Mutating a minibinder against an Imm-5-like domain

A histidine on a helix, with several arginines for neighbours, marks the site explored here. The target was an Imm-5-like domain-containing protein from Actinomycetes, and the binder was a 74-residue minibinder.

Target sequence: MIPTPDVPATSNPNPTDLTLSEEHRKELIGWAARCVARLLPIFHQHRPADQRLDEALAAVEKFQDNTFSVGQMRTLAFGCHAAARDCTNAQAKAVARACGQAIAIAHMGGHARNLARYTRQALADPSEELAWQREQLPSHLQDYVYRT

Starting binder: LERMIAKILSELPPGSEVLDQFLFPRPGRTIVVLRVELADGIEWVLRATIYREGKNERYEFQSAERYEDVLARQ

Backbone model:
Amino acid sequence: MIPTPDVPATSNPNPTDLTLSEEHRKELIGWAARCVARLLPIFHQHRPADQRLDEALAAVEKFQDNTFSVGQMRTLAFGCHAAARDCTNAQAKAVARACGQAIAIAHMGGHARNLARYTRQALADPSEELAWQREQLPSHLQDYVYRT
Amino acid sequence: LERMIAKILSELPPGSEVLDQFLFPRPGRTIVVLRVELADGIEWVLRATIYREGKNERYEFQSAERYEDVLARQ
């Protein structure tokens, strides 16, 4: 079945592969929130009364100013994934998943690396949007997000 | 590499959905961390290593934990 032994250190990811300073996470989550906000109309087209993504995106500034904790942001990210489970439309689901990933950056910057995948799932022709997302990312975070 | 990830995913129960996928390249291998939602809504963090030996690839499953348990340790 599923093993649970002690995992050797060499099988664990390097901590610097996934972690960023809090200041860099605040920059990165801001970028991710802007990316998701452009996709948000797709979600509302199919879920017009569902405010869970809106609430999560609105919380980003509160995380950046230390009003909200990592734990509060994590709870909001779970709300986004719950919203995704309620979607029957694949594009709207992808937007909700992208939102959950964006908010999860508060505790781990590596979640930003999944944003492009969900953008591709949300759009029939994603190339211009993906280029815009890359252009908007601060230059010092480019290798972190797009190097895989 | 994509083929090996697909093989890893094929061992999951039907209805599983990948929420996070992290790849960490290393000499001769790639460490894979997946967060997966099962059909019942329970989320798991799976760890595996994909080894590349010449043209051959194989994987070794390392661990699986419920995401709730990972978060509780923080």

Each variant was built on the best design so far, called the baseline, and compared with it. All structures were computational predictions, and the outcomes were calculated from their interfaces, not measured.

1. E17->K/V33->E was predicted to destabilize the complex. It reversed a charge on binder strand 1 and added one on strand 2. Neither this variant nor the starting design could be placed reliably on the target, so no contacts explained the loss.

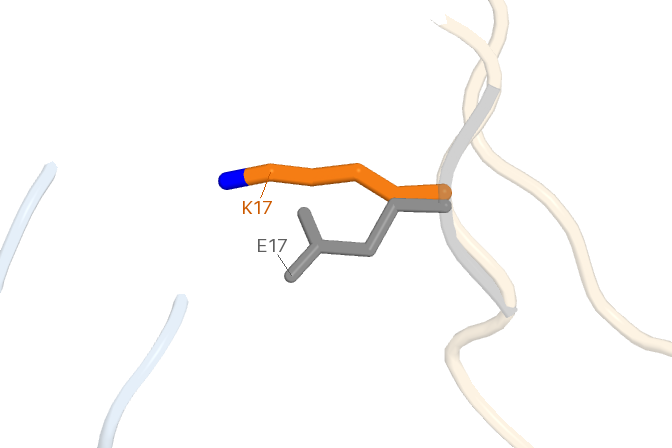
E17->K with the old binder overlaid on the new pose, old side chain in gray and new in orange; target residues, blue in close-ups, were too distant to draw. Throughout, dashed lines are the polar contacts of just the one model drawn; the text counts only contacts that most of the models share.

2. F22->K/F24->Y/R47->T/S63->E was expected to give a weaker binder. Two strand 1 phenylalanines became more polar residues, strand 3 lost a positive charge and strand 4 gained a negative one. The binding mode remained uncertain.

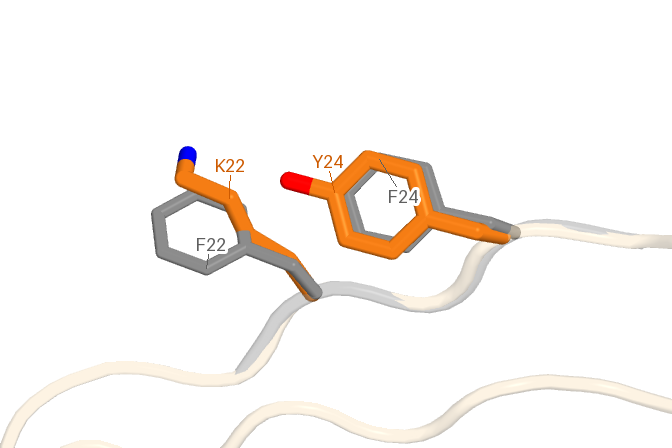
F22->K/F24->Y, with the old binder overlaid on the new pose and no target residue in range.

3. R26->L/V33->W/S63->V/Y67->I was also predicted to destabilize the complex. These hydrophobic replacements, spread over three strands and helix 2, produced no convincing fit.

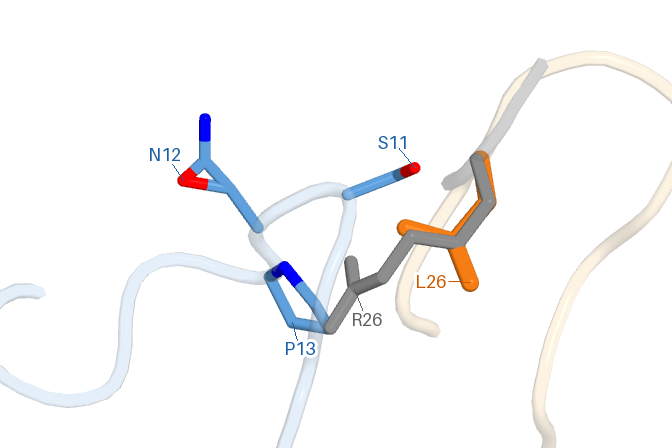
R26->L near target S11, N12 and P13, with the old binder overlaid on the new pose.

4. With F22->W/Y59->F, the design was expected to bind more weakly. A ring grew on strand 1 and a hydroxyl disappeared from strand 4, but the placement was too doubtful to interpret.

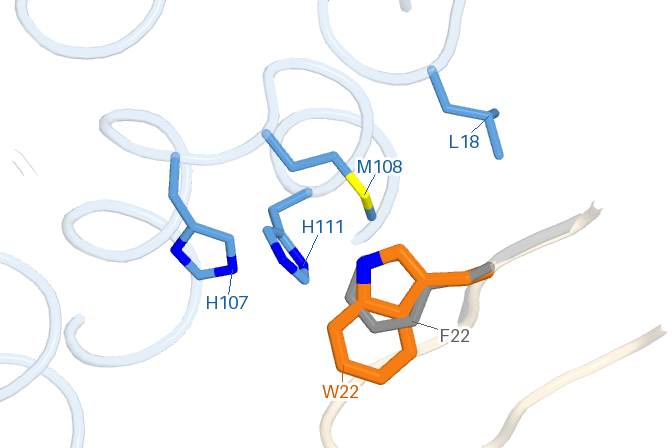
F22->W near target L18, H107, M108 and H111, with the old binder overlaid on the new pose.

5. I31->N/V33->S/A64->W/L71->V was predicted to destabilize the complex. Strand 2 became more polar, strand 4 gained bulk and a helix 2 side chain shrank. Again, no dependable interface emerged.

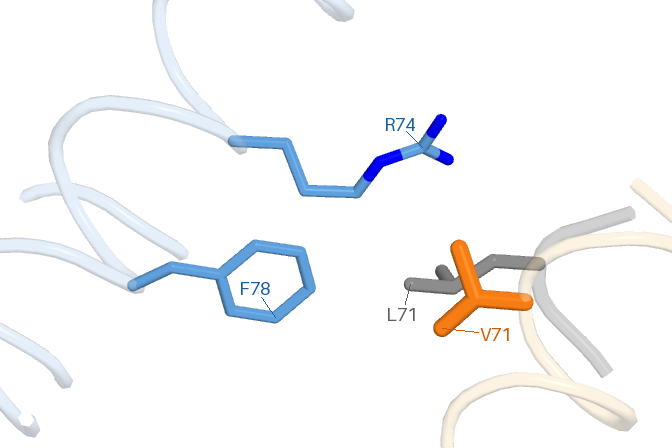
L71->V beside target R74 and F78.

6. F22->R/R26->F yielded an expected weaker binder. Exchanging a ring and a positive charge along strand 1 left the docking unresolved.

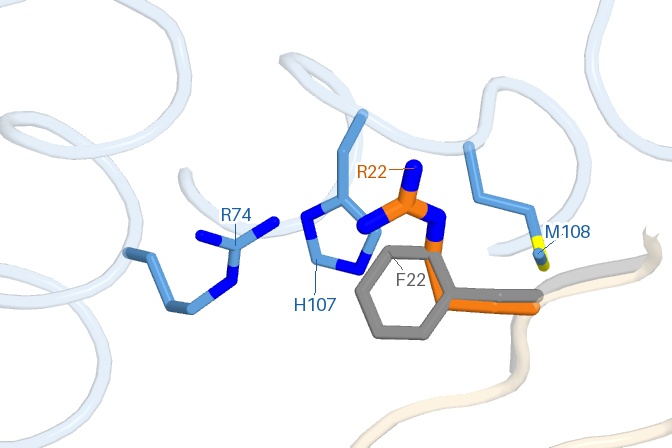
F22->R near target R74, H107 and M108, with the old binder overlaid on the new pose.

7. R29->T/E37->Q was predicted to destabilize the complex. It neutralized two charges on strand 2, with no trustworthy contacts to show why that hurt. The starting design remained the baseline.

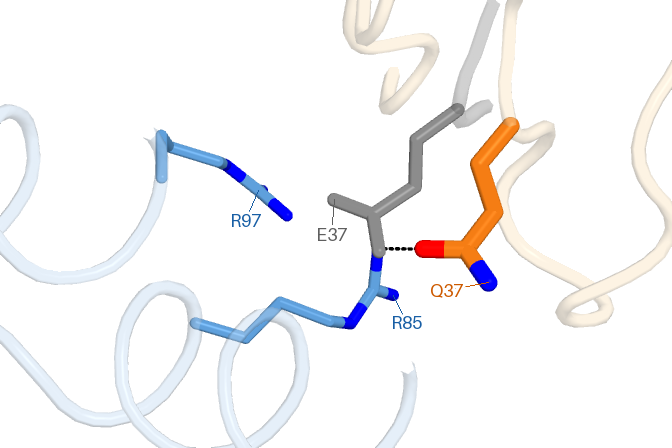
E37->Q beside target R85 and R97.

8. F22->Q/L23->P/R35->F/Y59->F was predicted to stabilize the complex greatly and became the baseline. The binder now had a well-defined position. On strand 1, Q22 lay against target L18 and hydrogen-bonded to target R113 and the backbone of G110. Binder P23 touched target R147 and bonded to it through its own backbone. On strand 2, F35 nestled against target L18, M108 and H111, a patch that plausibly suited a neutral ring better than an arginine, especially with so much positive charge nearby. Binder F59, on strand 4, made no lasting contact. Because the mutations arrived together, none could be credited alone.

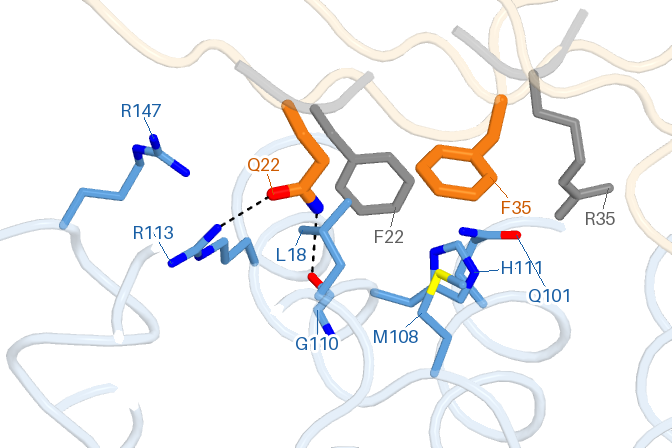
F22->Q/R35->F among target L18, M108, G110, H111 and R113.

9. L19->D/D20->T/F35->L/E37->Y was expected to make a far weaker binder, and the defined placement vanished. In the baseline, strand 1 residue L19 rested on target H81 and R97 while its backbone bonded to target N114, R117 and Y118. Its neighbour D20 hydrogen-bonded to target H111 and N114, and E37 on strand 2 formed salt bridges with target R85 and R97. The variant probably disrupted packing, hydrogen bonding and charge pairing at once.

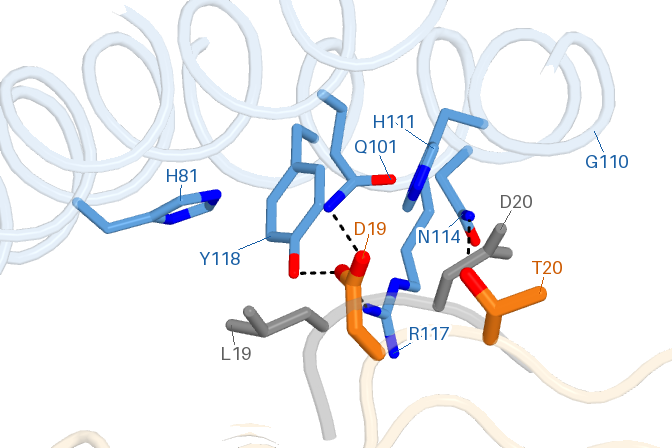
L19->D/D20->T among target H81, H111, N114, R117 and Y118.

10. Y67->E/L71->F, both on helix 2, was predicted to stabilize the complex and was carried forward. Binder Y67 had hydrogen-bonded to target H107 and H111 and leaned on both, as well as on M108. E67 gave up that packing but kept a bond to H107 and added a salt bridge to target R74. Binder F71 retained the leucine's contacts with R74 and H107 and also reached target V70. The new charge pair and broader nonpolar contact may together have outweighed the losses, which included a hydrogen bond from binder Q74 to target T19.

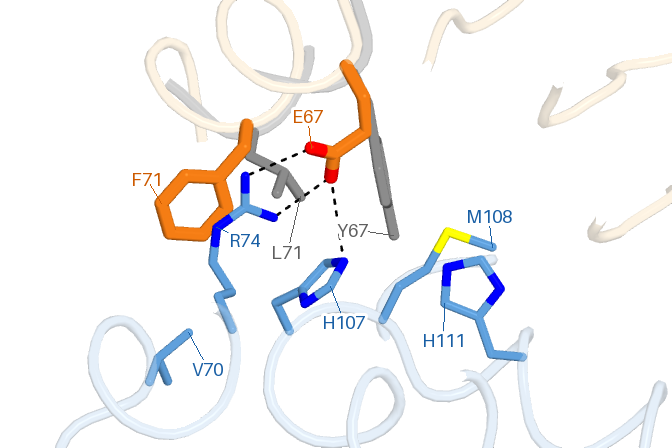
Y67->E/L71->F among target V70, R74, H107, M108 and H111.

11. L19->F/P23->V/F35->W/A39->R was predicted to destabilize the complex severely, leaving no reliable binding mode. Larger rings may have crowded the spots where binder L19 met target H81 and R97 and binder F35 met target M108 and H111. Valine also removed proline's backbone restraint beside target R147. Binder A39, in a loop, had made no consistent contact.

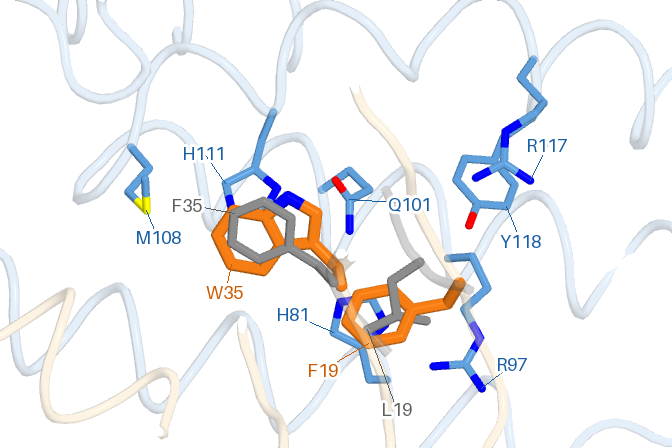
L19->F/F35->W among target H81, R97, M108 and H111.

12. D20->N/L38->W gave an expected much weaker binder. Binder D20 had hydrogen-bonded to target H111 and N114, whereas N20 bonded to target Q101 and the backbone of H111. The binder shifted: its Q21 gained contacts with target N114 and R117, but its Q22, P23 and F24 lost their links to target L18, R147 and T16, respectively. Aspartate's charge may have helped hold strand 1 in place. Position 38 on strand 2 made no steady contact before or after, though tryptophan could have acted through the fold.

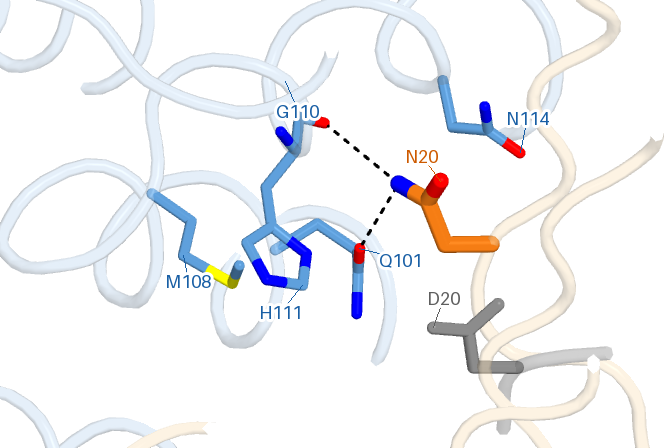
D20->N among target Q101, H111 and N114.

13. F24->Y/F71->K was predicted to destabilize the complex sharply, and the docking became uncertain. Binder F24 had sat against target T16 and L18, and binder F71 against target V70, R74 and H107. A hydroxyl may have been unwelcome at the first patch, while lysine would have brought a like charge up to R74 at the second.

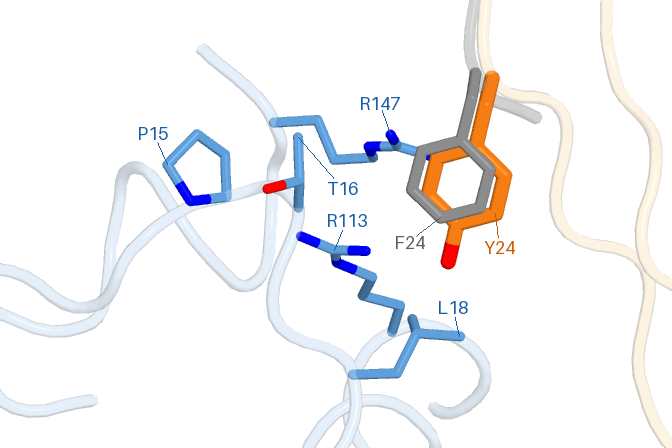
F24->Y near target P15, T16 and L18, with the variant overlaid on the earlier pose.

14. With Q22->I/L38->H, the design was expected to be a far weaker binder. I22 still touched target L18, but its side chain could not replace glutamine's hydrogen bonds to target G110 and R113. Binder P23 lost its bond to target R147, and binder F71 traded target V70 for M108. Since binder H38 made no lasting contact, the missing hydrogen bonds were the likelier cause.

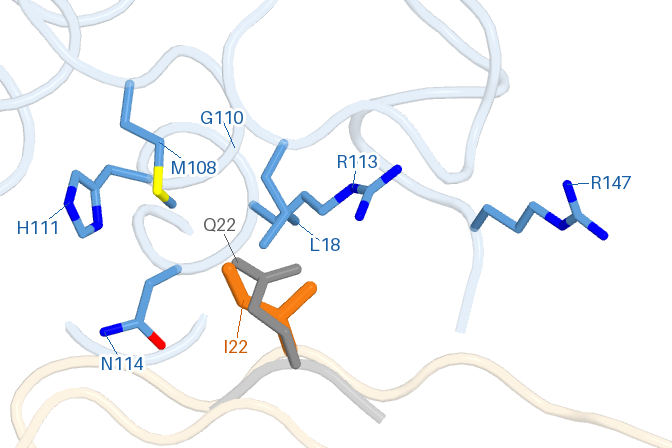
Q22->I among target L18, G110, R113 and R147.

15. Q22->T/E68->W was predicted to destabilize the complex heavily. T22 merely rested against target R113, perhaps being too short for glutamine's hydrogen bonds. On helix 2, W68 packed against target R74, which E68 had only grazed, while binder F71 lost its contact with that arginine. Binder V18 also lost a backbone bond to target R117. New packing elsewhere, on target H107, M108 and R117, evidently did not compensate.

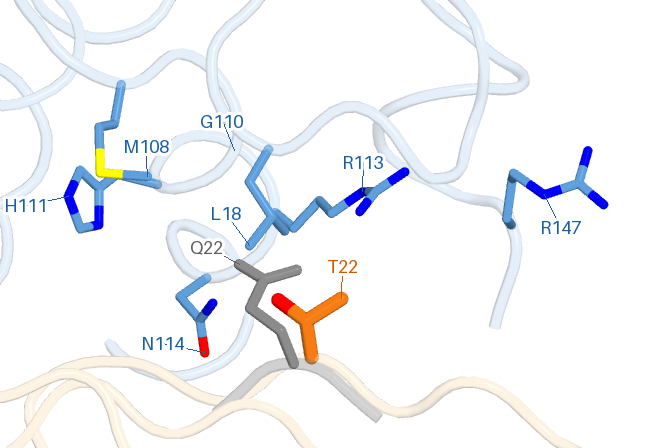
Q22->T among target L18, G110, H111 and R113.

16. L19->V/F35->L/E37->L/L38->D was expected to bind far more weakly, with no credible placement. Smaller side chains at binder positions 19 and 35 probably filled their patches less well, and L37 could not form salt bridges with target R85 and R97. The new acid at 38 was an unlikely substitute, since adjacent side chains on a strand usually face opposite ways.

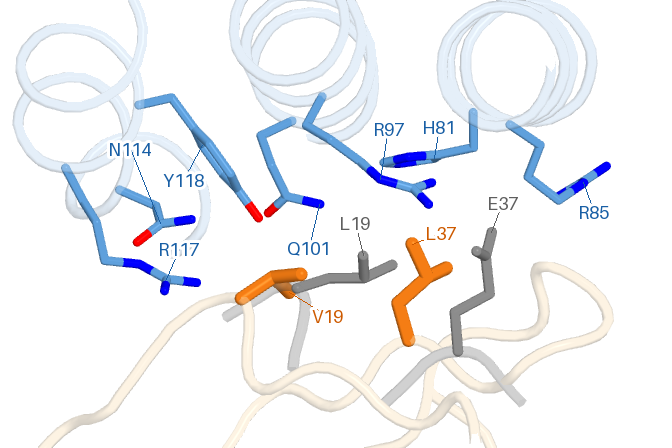
L19->V/E37->L among target H81, R85, R97 and Y118.

The best design was variant 10, carrying F22->Q/L23->P/R35->F/Y59->F/Y67->E/L71->F. Its interface was confidently modelled, and it was expected to be a far stronger binder than the start.

Final binder: LERMIAKILSELPPGSEVLDQQPFPRPGRTIVVLFVELADGIEWVLRATIYREGKNERFEFQSAEREEDVFARQ

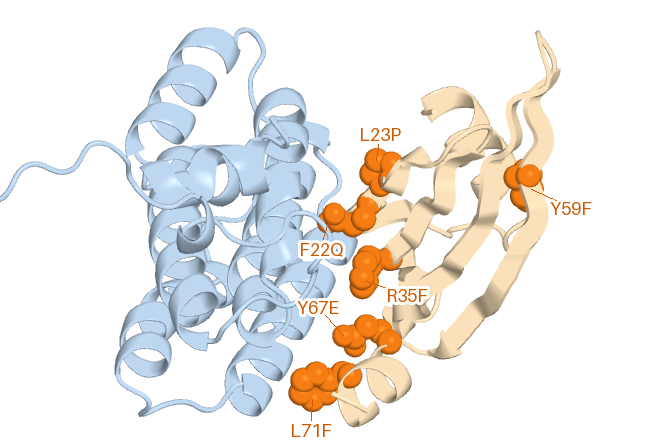
The final complex, with the target in pale blue, the binder in pale orange and side chains that differ from the start as orange spheres.

The predictions favored acidic side chains facing this target's positive charges: binder E17 against target K93 and R97, E37 against R85 and R97, and E67 against R74. Strand 1 supplied most of the hydrogen bonds, through its backbone at V18, L19 and P23, an aspartate at 20 meeting target H111 and N114, and a long, polar glutamine at 22 reaching target G110 and R113. Packing came largely from the binder's leucine at 19 and phenylalanines at 24, 35 and 71.

The predictions disfavored variants that neutralized binder D20 or E37, replaced Q22 with a shorter branched residue, resized L19 or F35, or made F24 and F71 more polar. Each of those changes came with other mutations, so they are cautions drawn from combinations. Overall, the models preferred acids and hydrogen-bond acceptors at the target's arginines, with closely fitted nonpolar side chains between them.